Side-chain changes in a minibinder for a Bacillus group-specific protein

The target was a group-specific protein from Bacillus: MSKSRAVITFSNNEELIVYEGDMFIPVNVVNFKDEQFTSQSEPYKVWQHTHVGFIPSLTEMISSSSFFSKVDNQDVVYSSSAVVKIANI

The starting minibinder had this sequence: HPSSSPVIIAVDLDSREFGEAYLRIAFTMARFLGPDRDRVAIIVFARSRDIPYYRRIADEIQAESGDDRIEWRFRAVD

Predicted complex (target, then binder):
Amino acid sequence: MSKSRAVITFSNNEELIVYEGDMFIPVNVVNFKDEQFTSQSEPYKVWQHTHVGFIPSLTEMISSSSFFSKVDNQDVVYSSSAVVKIANI
Amino acid sequence: HPSSSPVIIAVDLDSREFGEAYLRIAFTMARFLGPDRDRVAIIVFARSRDIPYYRRIADEIQAESGDDRIEWRFRAVD
């Protein structure tokens, strides 16, 4: 069985393809006294539920972070607030 | 009269697995959040024994990018 995937669509219509087991690092941003602080969380491994697919996993990661980046593509950070759709394929 | 607030990026590393990815993402965030800032700091918290390793990676990142606005600081947590 080939790996299934999900598509994350952002508000600018760009898409990110996600496979089971893909690793992301969530980033949180906090503003305090006109300073911005960021912190990075533990690596998040995307998982797939047998019946509902990737929605629970991706929703958990995105809702708990300000930004996220693929572990193997660190030149790009994605804004969690810009996510408008998550679809199983 | 200061024109910008500093951006402070904290990285907490408790193992070497994914450590390079954490540092590179921190650098990307520093450039994303602070393109017009004259002061951006990345503070790496790690075990004392791992700091030389992470310092080397930070040096590589700086050499690749040429972005000298970013100050790396390392703090031992053991």
């Amino acid at each position: 069985m080939s790996k299934s995937r999900a598509v994350i669509t952002f508000s600018n219509n760009e898409e990110l393809i996600v496979y089971e087991g893909d690793m992301f690092i969530p980033v949180n941003v906090v503003n305090f006294k006109d300073e911005q602080f960021t912190s990075q969380s533990e690596p998040y491994k995307v998982w797939q539920h047998t019946h509902v697919g990737f929605i629970p996993s991706l929703t958990e990661m995105i809702s708990s972070s300000s930004f996220f980046s693929k572990v193997d593509n660190q030149d790009v950070v994605y804004s969690s607030s810009a996510v408008v759709k998550i679809a199983n394929i | 009269h200061p024109s910008s607030s500093p951006v402070i990026i904290a990285v907490d590393l408790d193992s070497r697995e994914f450590g390079e990815a954490y540092l590179r993402i921190a650098f990307t965030m520093a450039r994303f959040l602070g393109p017009d800032r004259d002061r951006v700091a990345i503070i790496v918290f790690a075990r004392s024994r791992d700091i030389p390793y992470y310092r080397r990676i930070a040096d590589e990142i700086q050499a690749e990018s040429g972005d000298d606005r970013i100050e790396w600081r390392f703090r031992a947590v053991d």

All structures and all changes in binding were predicted computationally, and none was confirmed by measurement.

The first mutant combined p.Ala10His and p.Tyr22Thr, and the predicted effect on binding was detrimental. In the binder's first strand, Ala10 had made backbone hydrogen bonds with target Thr38. In its first helix, Tyr22 had rested against target Ile25, Gln40 and Pro43 and hydrogen-bonded to Gln40 and the Ser41 backbone. Threonine may have been too short to span that surface, but the mutant could not be placed reliably on the target. The starting design remained the baseline.

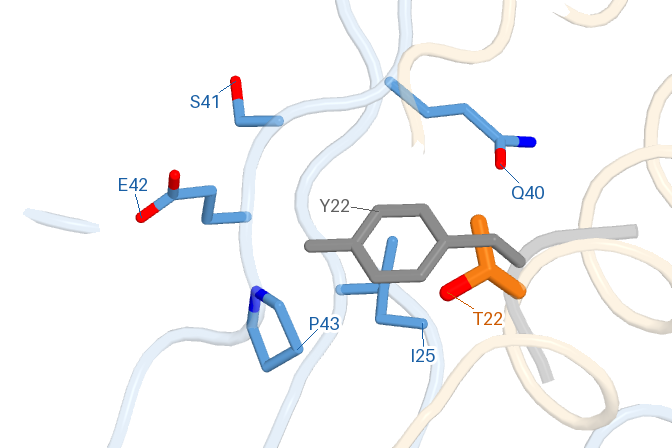
The p.Tyr22Thr change is shown near target Ile25, Gln40 and Pro43, with the old side chain gray, the new one orange and target residues blue. Each close-up shows one of several predicted models, with close polar atoms joined by dashes; some don't hold up in repeat predictions, and the text doesn't count them.

One would expect the mutant with p.Tyr22Glu and p.Ala26Lys to bind far more weakly than the baseline. Binder Ala26, a helical turn beyond Tyr22, had only grazed target Gln40. No dependable complex emerged. Placing charged groups against a partly nonpolar surface may have been costly, though neither change was tested separately.

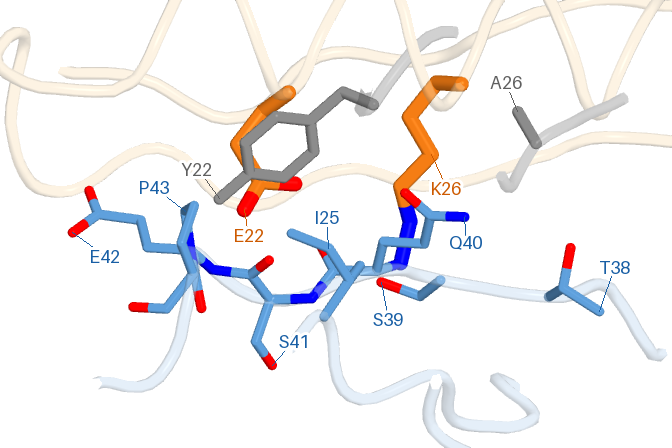
The p.Tyr22Glu and p.Ala26Lys changes are shown with target Ile25, Thr38, Gln40 and Pro43.

On its own, p.Ala26His was predicted to be strongly detrimental to binding. Alanine's light contact with target Gln40 gave way to a model with no well-defined binding mode. This suggested that the helix face poorly accommodated a polar ring in place of a methyl group.

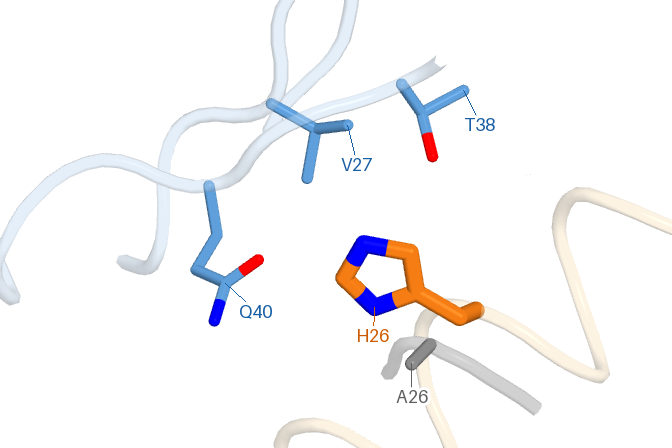
The p.Ala26His change is shown with target Val27, Thr38 and Gln40.

With p.Phe27Leu and p.Met29Leu swapped in, modelled binding ended up about level with the baseline, which was kept. Binder position 27 made no persistent target contact with either side chain. Nearby on the helix, Met29 had covered a hydrophobic patch of target Val27, Phe67 and Val77. Leucine kept both valines but met Gln40 instead of Phe67, while binder Leu33 took up contact with Phe67, perhaps compensating.

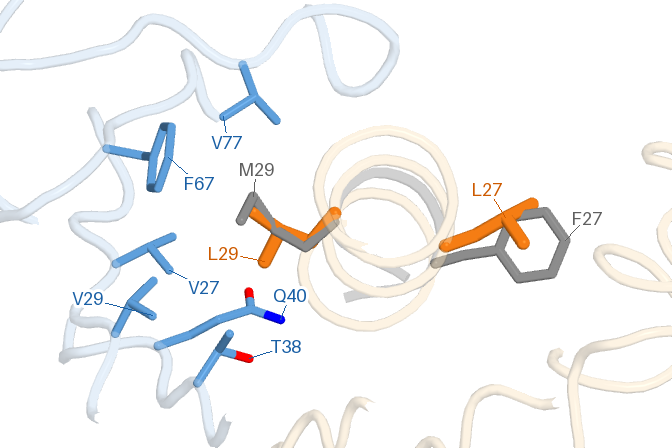
The p.Met29Leu and p.Phe27Leu changes are shown with target Val27, Gln40, Phe67 and Val77.

When p.Ala10Leu and p.Asp14Lys were introduced, predicted binding improved, and this mutant became the baseline. Binder Leu10 preserved the backbone pairing with target Thr38. In the following binder loop, Asp14 had lacked a stable contact, whereas Lys14 brushed target Glu42. Leucine suits a strand better than alanine, and lysine suits an acidic neighbor better than aspartate, so either could have contributed.

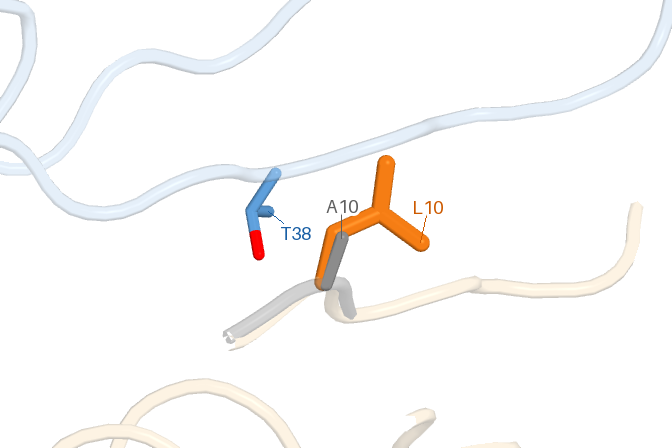
The p.Ala10Leu change is shown with target Thr38.

According to the prediction, the mutant carrying p.Ile25Thr, p.Ala26Phe and p.Phe32Ser bound worse than the baseline. Binder Ile25 had touched target Ile25, Gln40, Ser69 and Gln74; threonine retained the isoleucine contact and hydrogen-bonded to Ser69. The new Phe26 reached target Val27 and Thr38, so bulk there did not by itself rule out a complex. Ser32, however, gave up phenylalanine's contacts with target Phe67 and Val77, and binder Ser5 and Pro6 lost their hold on target Asp34 through Gln36. The losses apparently outweighed the gains.

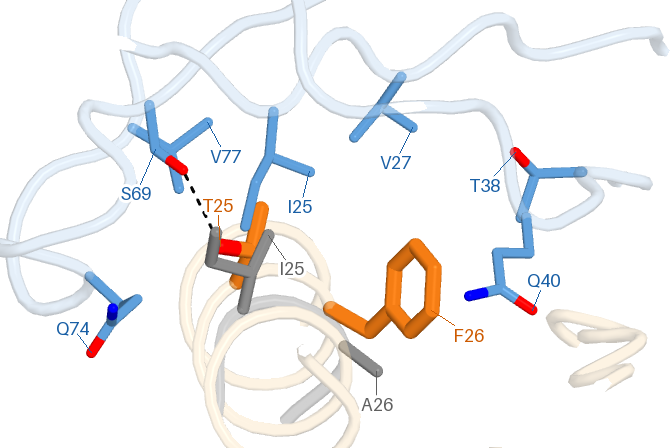
The p.Ile25Thr and p.Ala26Phe changes are shown with target Ile25, Val27, Thr38 and Ser69.

The computed effect of p.Tyr22Phe with p.Leu33Pro was severely detrimental. The binder lost its Tyr22 hydroxyl, a plausible partner for the backbone of target Ser41, and Leu33, which had lightly touched target Val29, Gln36 and Thr38. Proline lacks an amide hydrogen and may also have disturbed the helix. Without a trustworthy complex, these explanations could not be separated.

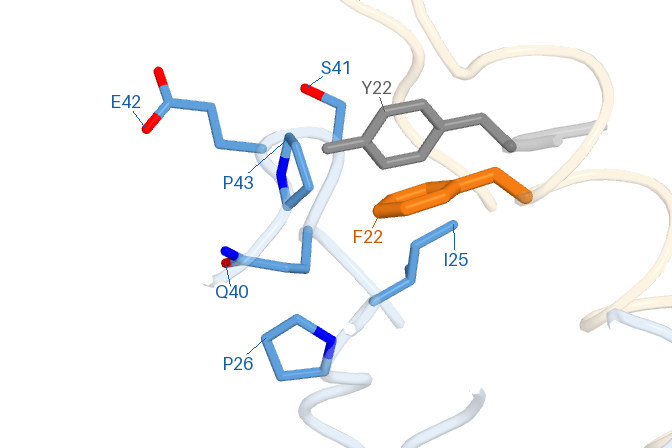
The p.Tyr22Phe change is shown with target Ile25, Gln40, Ser41 and Pro43.

The mutant with p.Ser5Ala, p.Pro6Ser and p.Phe18Ile was expected to bind much more weakly than the baseline. All three positions lay in binder loops. Ser5 had hydrogen-bonded to the backbone of target Asp34, Pro6 had engaged target Glu35 and Gln36, and Phe18 had lain against target Met23, Pro43 and Val71. Isoleucine may have covered that nonpolar patch less well than a broad ring, but the mutant's placement was uncertain.

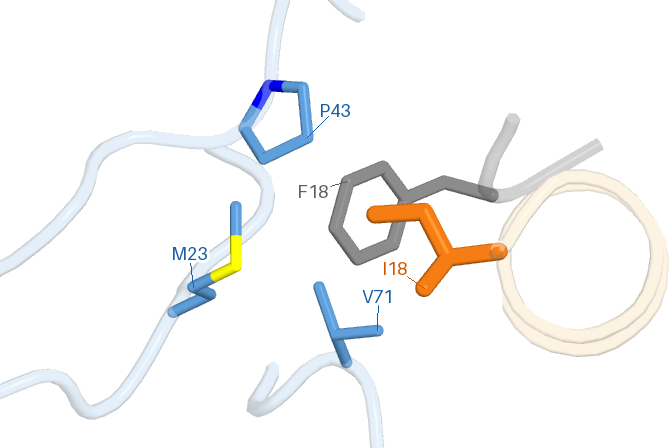
The p.Phe18Ile change is shown with target Met23, Pro43 and Val71.

Together, p.Ser5Glu and p.Met29Leu were predicted to be detrimental relative to the baseline. Binder Glu5 replaced serine's hydrogen bond to target Asp34 with a close approach of like charges. Leu29 again exchanged target Phe67 for Gln40. Because that leucine had appeared in a roughly neutral mutant, charge repulsion seemed the likelier cause.

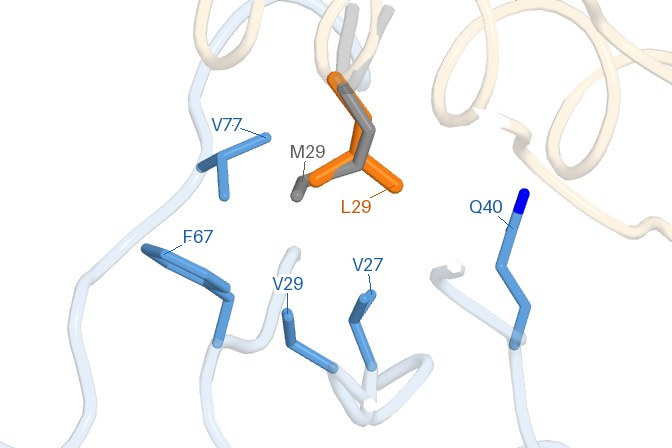
The p.Met29Leu change is shown with target Val27, Gln40, Phe67 and Val77.

Swapping in p.Leu10Glu, p.Ile25Val and p.Thr28Asn gave a far weaker predicted binder. Binder Thr28 had hydrogen-bonded to the backbone of target Gln74 while touching Asp75 and Val77. Asparagine lacked its methyl group, valine shortened the neighboring helix contact at position 25, and glutamate put a charge on the strand paired with target Thr38. Any of these might have mattered, since no convincing bound arrangement was found.

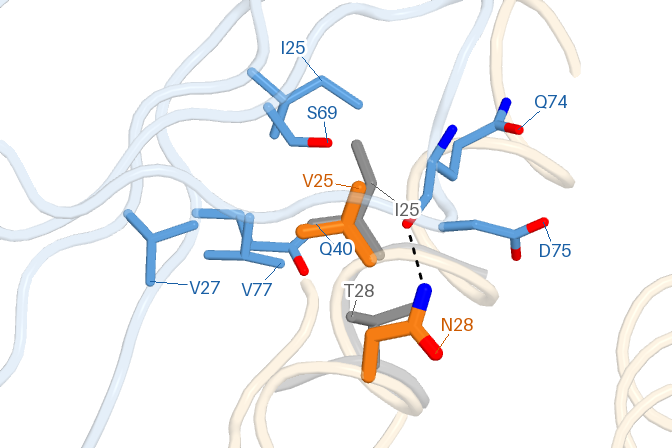
The p.Ile25Val and p.Thr28Asn changes are shown with target Ile25, Ser69, Gln74, Asp75 and Val77.

When p.Tyr22Arg alone was introduced, computed binding improved, and the change joined the baseline. Arginine preserved tyrosine's packing against target Ile25 and Gln40 and its hydrogen bonds to Gln40 and Ser41, while adding a side-chain hydrogen bond to Gln40. Contact with target Pro43 disappeared, as did that between binder Ile25 and target Gln40. A long nonpolar stem tipped with hydrogen-bond donors apparently suited this mixed surface, a combination that threonine, glutamate and phenylalanine had not offered.

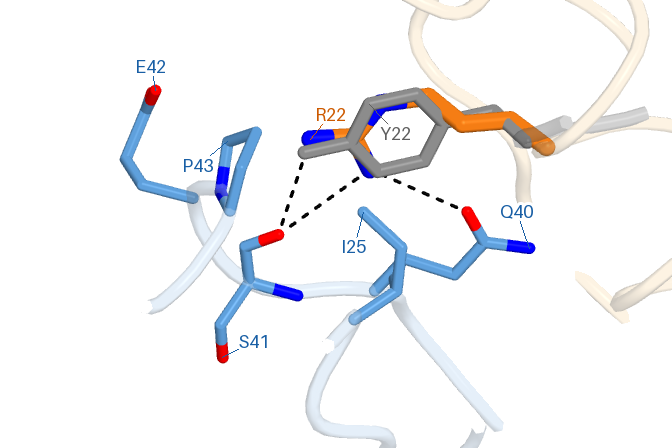
The p.Tyr22Arg change is shown with target Ile25, Gln40, Ser41 and Glu42.

According to the prediction, the mutant with p.Ile25Phe and p.Phe32Leu bound far worse than the baseline. Binder Ile25 had fitted among target Ile25, Ser69 and Gln74, and binder Phe32 had covered target Phe67 and Val77. A ring may have crowded the first site while leucine underfilled the second, although the complex was too uncertain to show either.

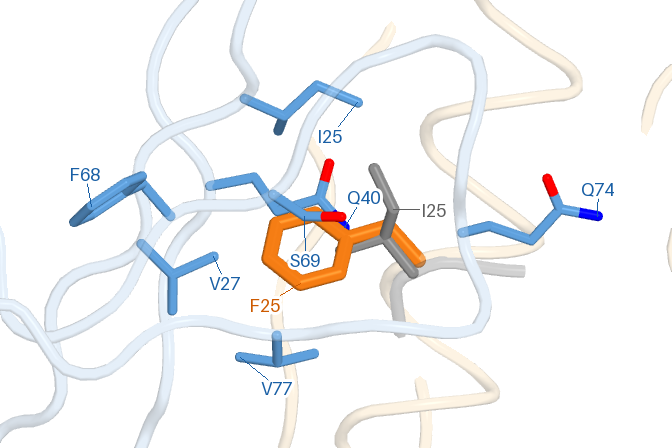
The p.Ile25Phe change is shown with target Ile25, Ser69 and Gln74.

The predicted effect of p.Ala26Ser, p.Met29Val and p.Leu33Phe was highly unfavorable. These changes ran along the helix face opposite target Gln40, Val27 and Phe67, and left the binder without a reliable orientation. Valine is shorter than methionine and less suited to a helix, which offered one possible explanation, but the other changes could not be excluded.

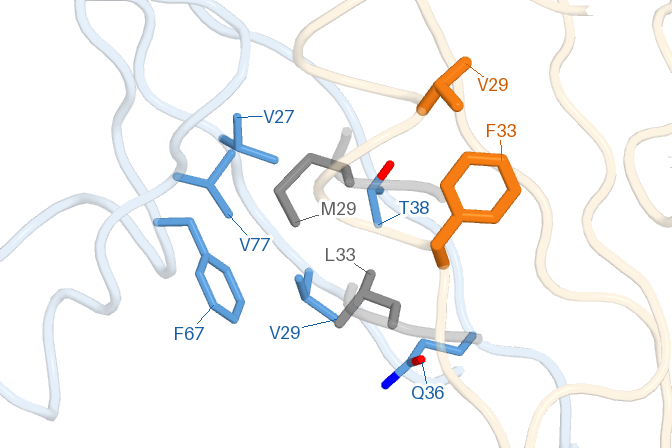
The p.Met29Val and p.Leu33Phe changes are laid onto the earlier design's pose, near target Val27, Val29, Phe67 and Val77.

One would expect the mutant with p.Ala21Gln and p.Met29Phe to bind more weakly than the baseline. On the binder helix, Gln21 touched target Val71 as well as alanine's partner Gln74, and Phe29 kept methionine's partners. Binder Val11 gained contact with target Gln40, but Arg22 lost its packing there and its hydrogen bond to target Ser41. The larger side chains may have shifted the helix.

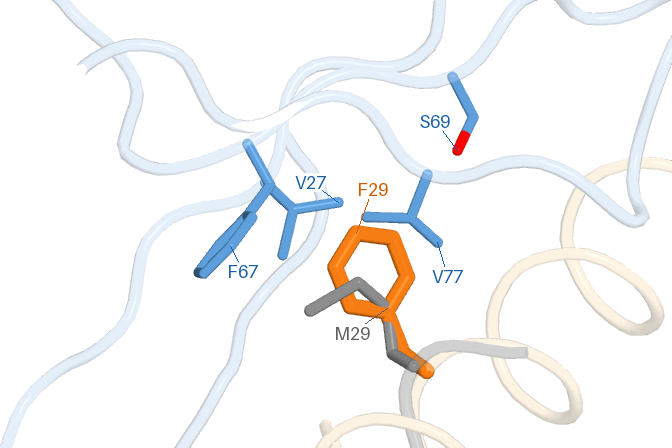
The p.Met29Phe change is shown with target Val27, Phe67 and Val77.

The combination of p.Ile8Arg, p.Asp12Pro and p.Ala41Arg was predicted to be beneficial and became the baseline. Like isoleucine, binder Arg8 lay against target Phe37 and paired with the Thr38 backbone, but it formed a salt bridge with Glu35 and no longer paired with Gln36. Pro12 skimmed target Ser39, Gln40 and Glu42, whereas aspartate had made no lasting contact. Position 41, in the binder's second strand, stayed outside the interface.

Binder Leu10 gained packing against target Ser39 and backbone pairing with Gln40, which binder Val11 also touched. Meanwhile, binder Pro6 released target Glu35 and Gln36, and Ile9 released target Thr38. The contacts thus moved along the target strand, although no single change could be credited.

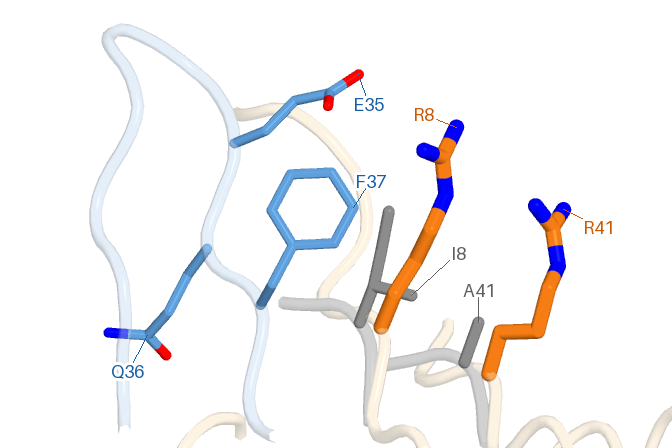
The p.Ile8Arg and p.Ala41Arg changes are shown with target Glu35, Gln36 and Phe37.

With p.Gly19Ala, p.Ile43Phe and p.Ser65Ala swapped in, the design ended up a weaker predicted binder. These positions lay in its first helix, second strand and second helix, respectively. None consistently touched the target before or after, so the contacts did not explain the result.

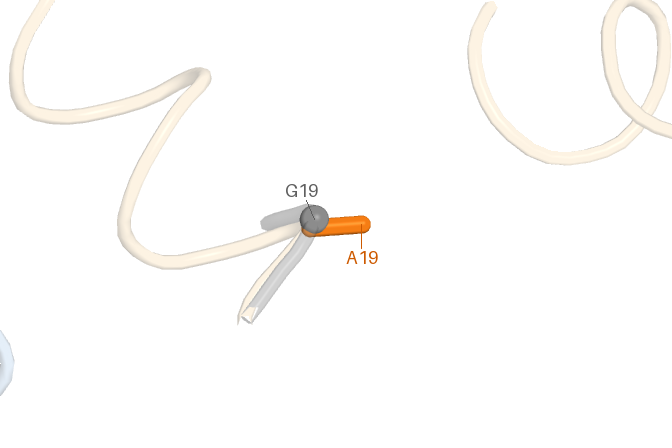
The p.Gly19Ala change is shown, with no target residue near enough to draw.

The best design carried p.Ile8Arg, p.Ala10Leu, p.Asp12Pro, p.Asp14Lys, p.Tyr22Arg and p.Ala41Arg. It had a confidently modelled interface and was predicted to bind far better than the start. Its sequence was: HPSSSPVRILVPLKSREFGEARLRIAFTMARFLGPDRDRVRIIVFARSRDIPYYRRIADEIQAESGDDRIEWRFRAVD

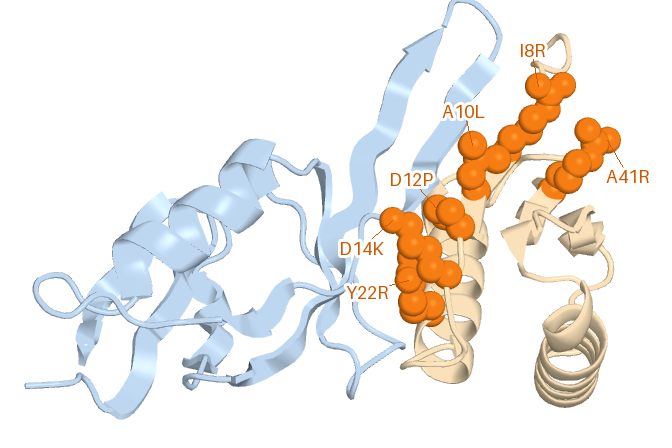
The final complex is shown with the target pale blue, the binder pale orange and side chains differing from the start as orange spheres.

Overall, the predictions favored a binder strand paired through positions 8 and 10 with the backbone of target Thr38 and Gln40, together with positive side chains near the target's acidic residues. Binder Arg8 met target Glu35, while Lys14 touched target Glu42 and Arg22 formed a salt bridge with it in the final model. Only the benefit of Arg22 was isolated.

They also favored keeping the binder's largely nonpolar face: Phe18 against target Met23, Pro43 and Val71, Ile25 against target Ile25 and Ser69, Thr28 bonded to the target Gln74 backbone, and Met29 and Phe32 around target Phe67. Small alanines were retained at binder positions 21 and 26, and leucine appeared tolerable at 29. Histidine at 26 was the clearest change to avoid. Combined changes argued less directly against acidic residues at binder positions 5, 10 and 22, proline in the contacting helix, and loss of the rings at 18 and 32.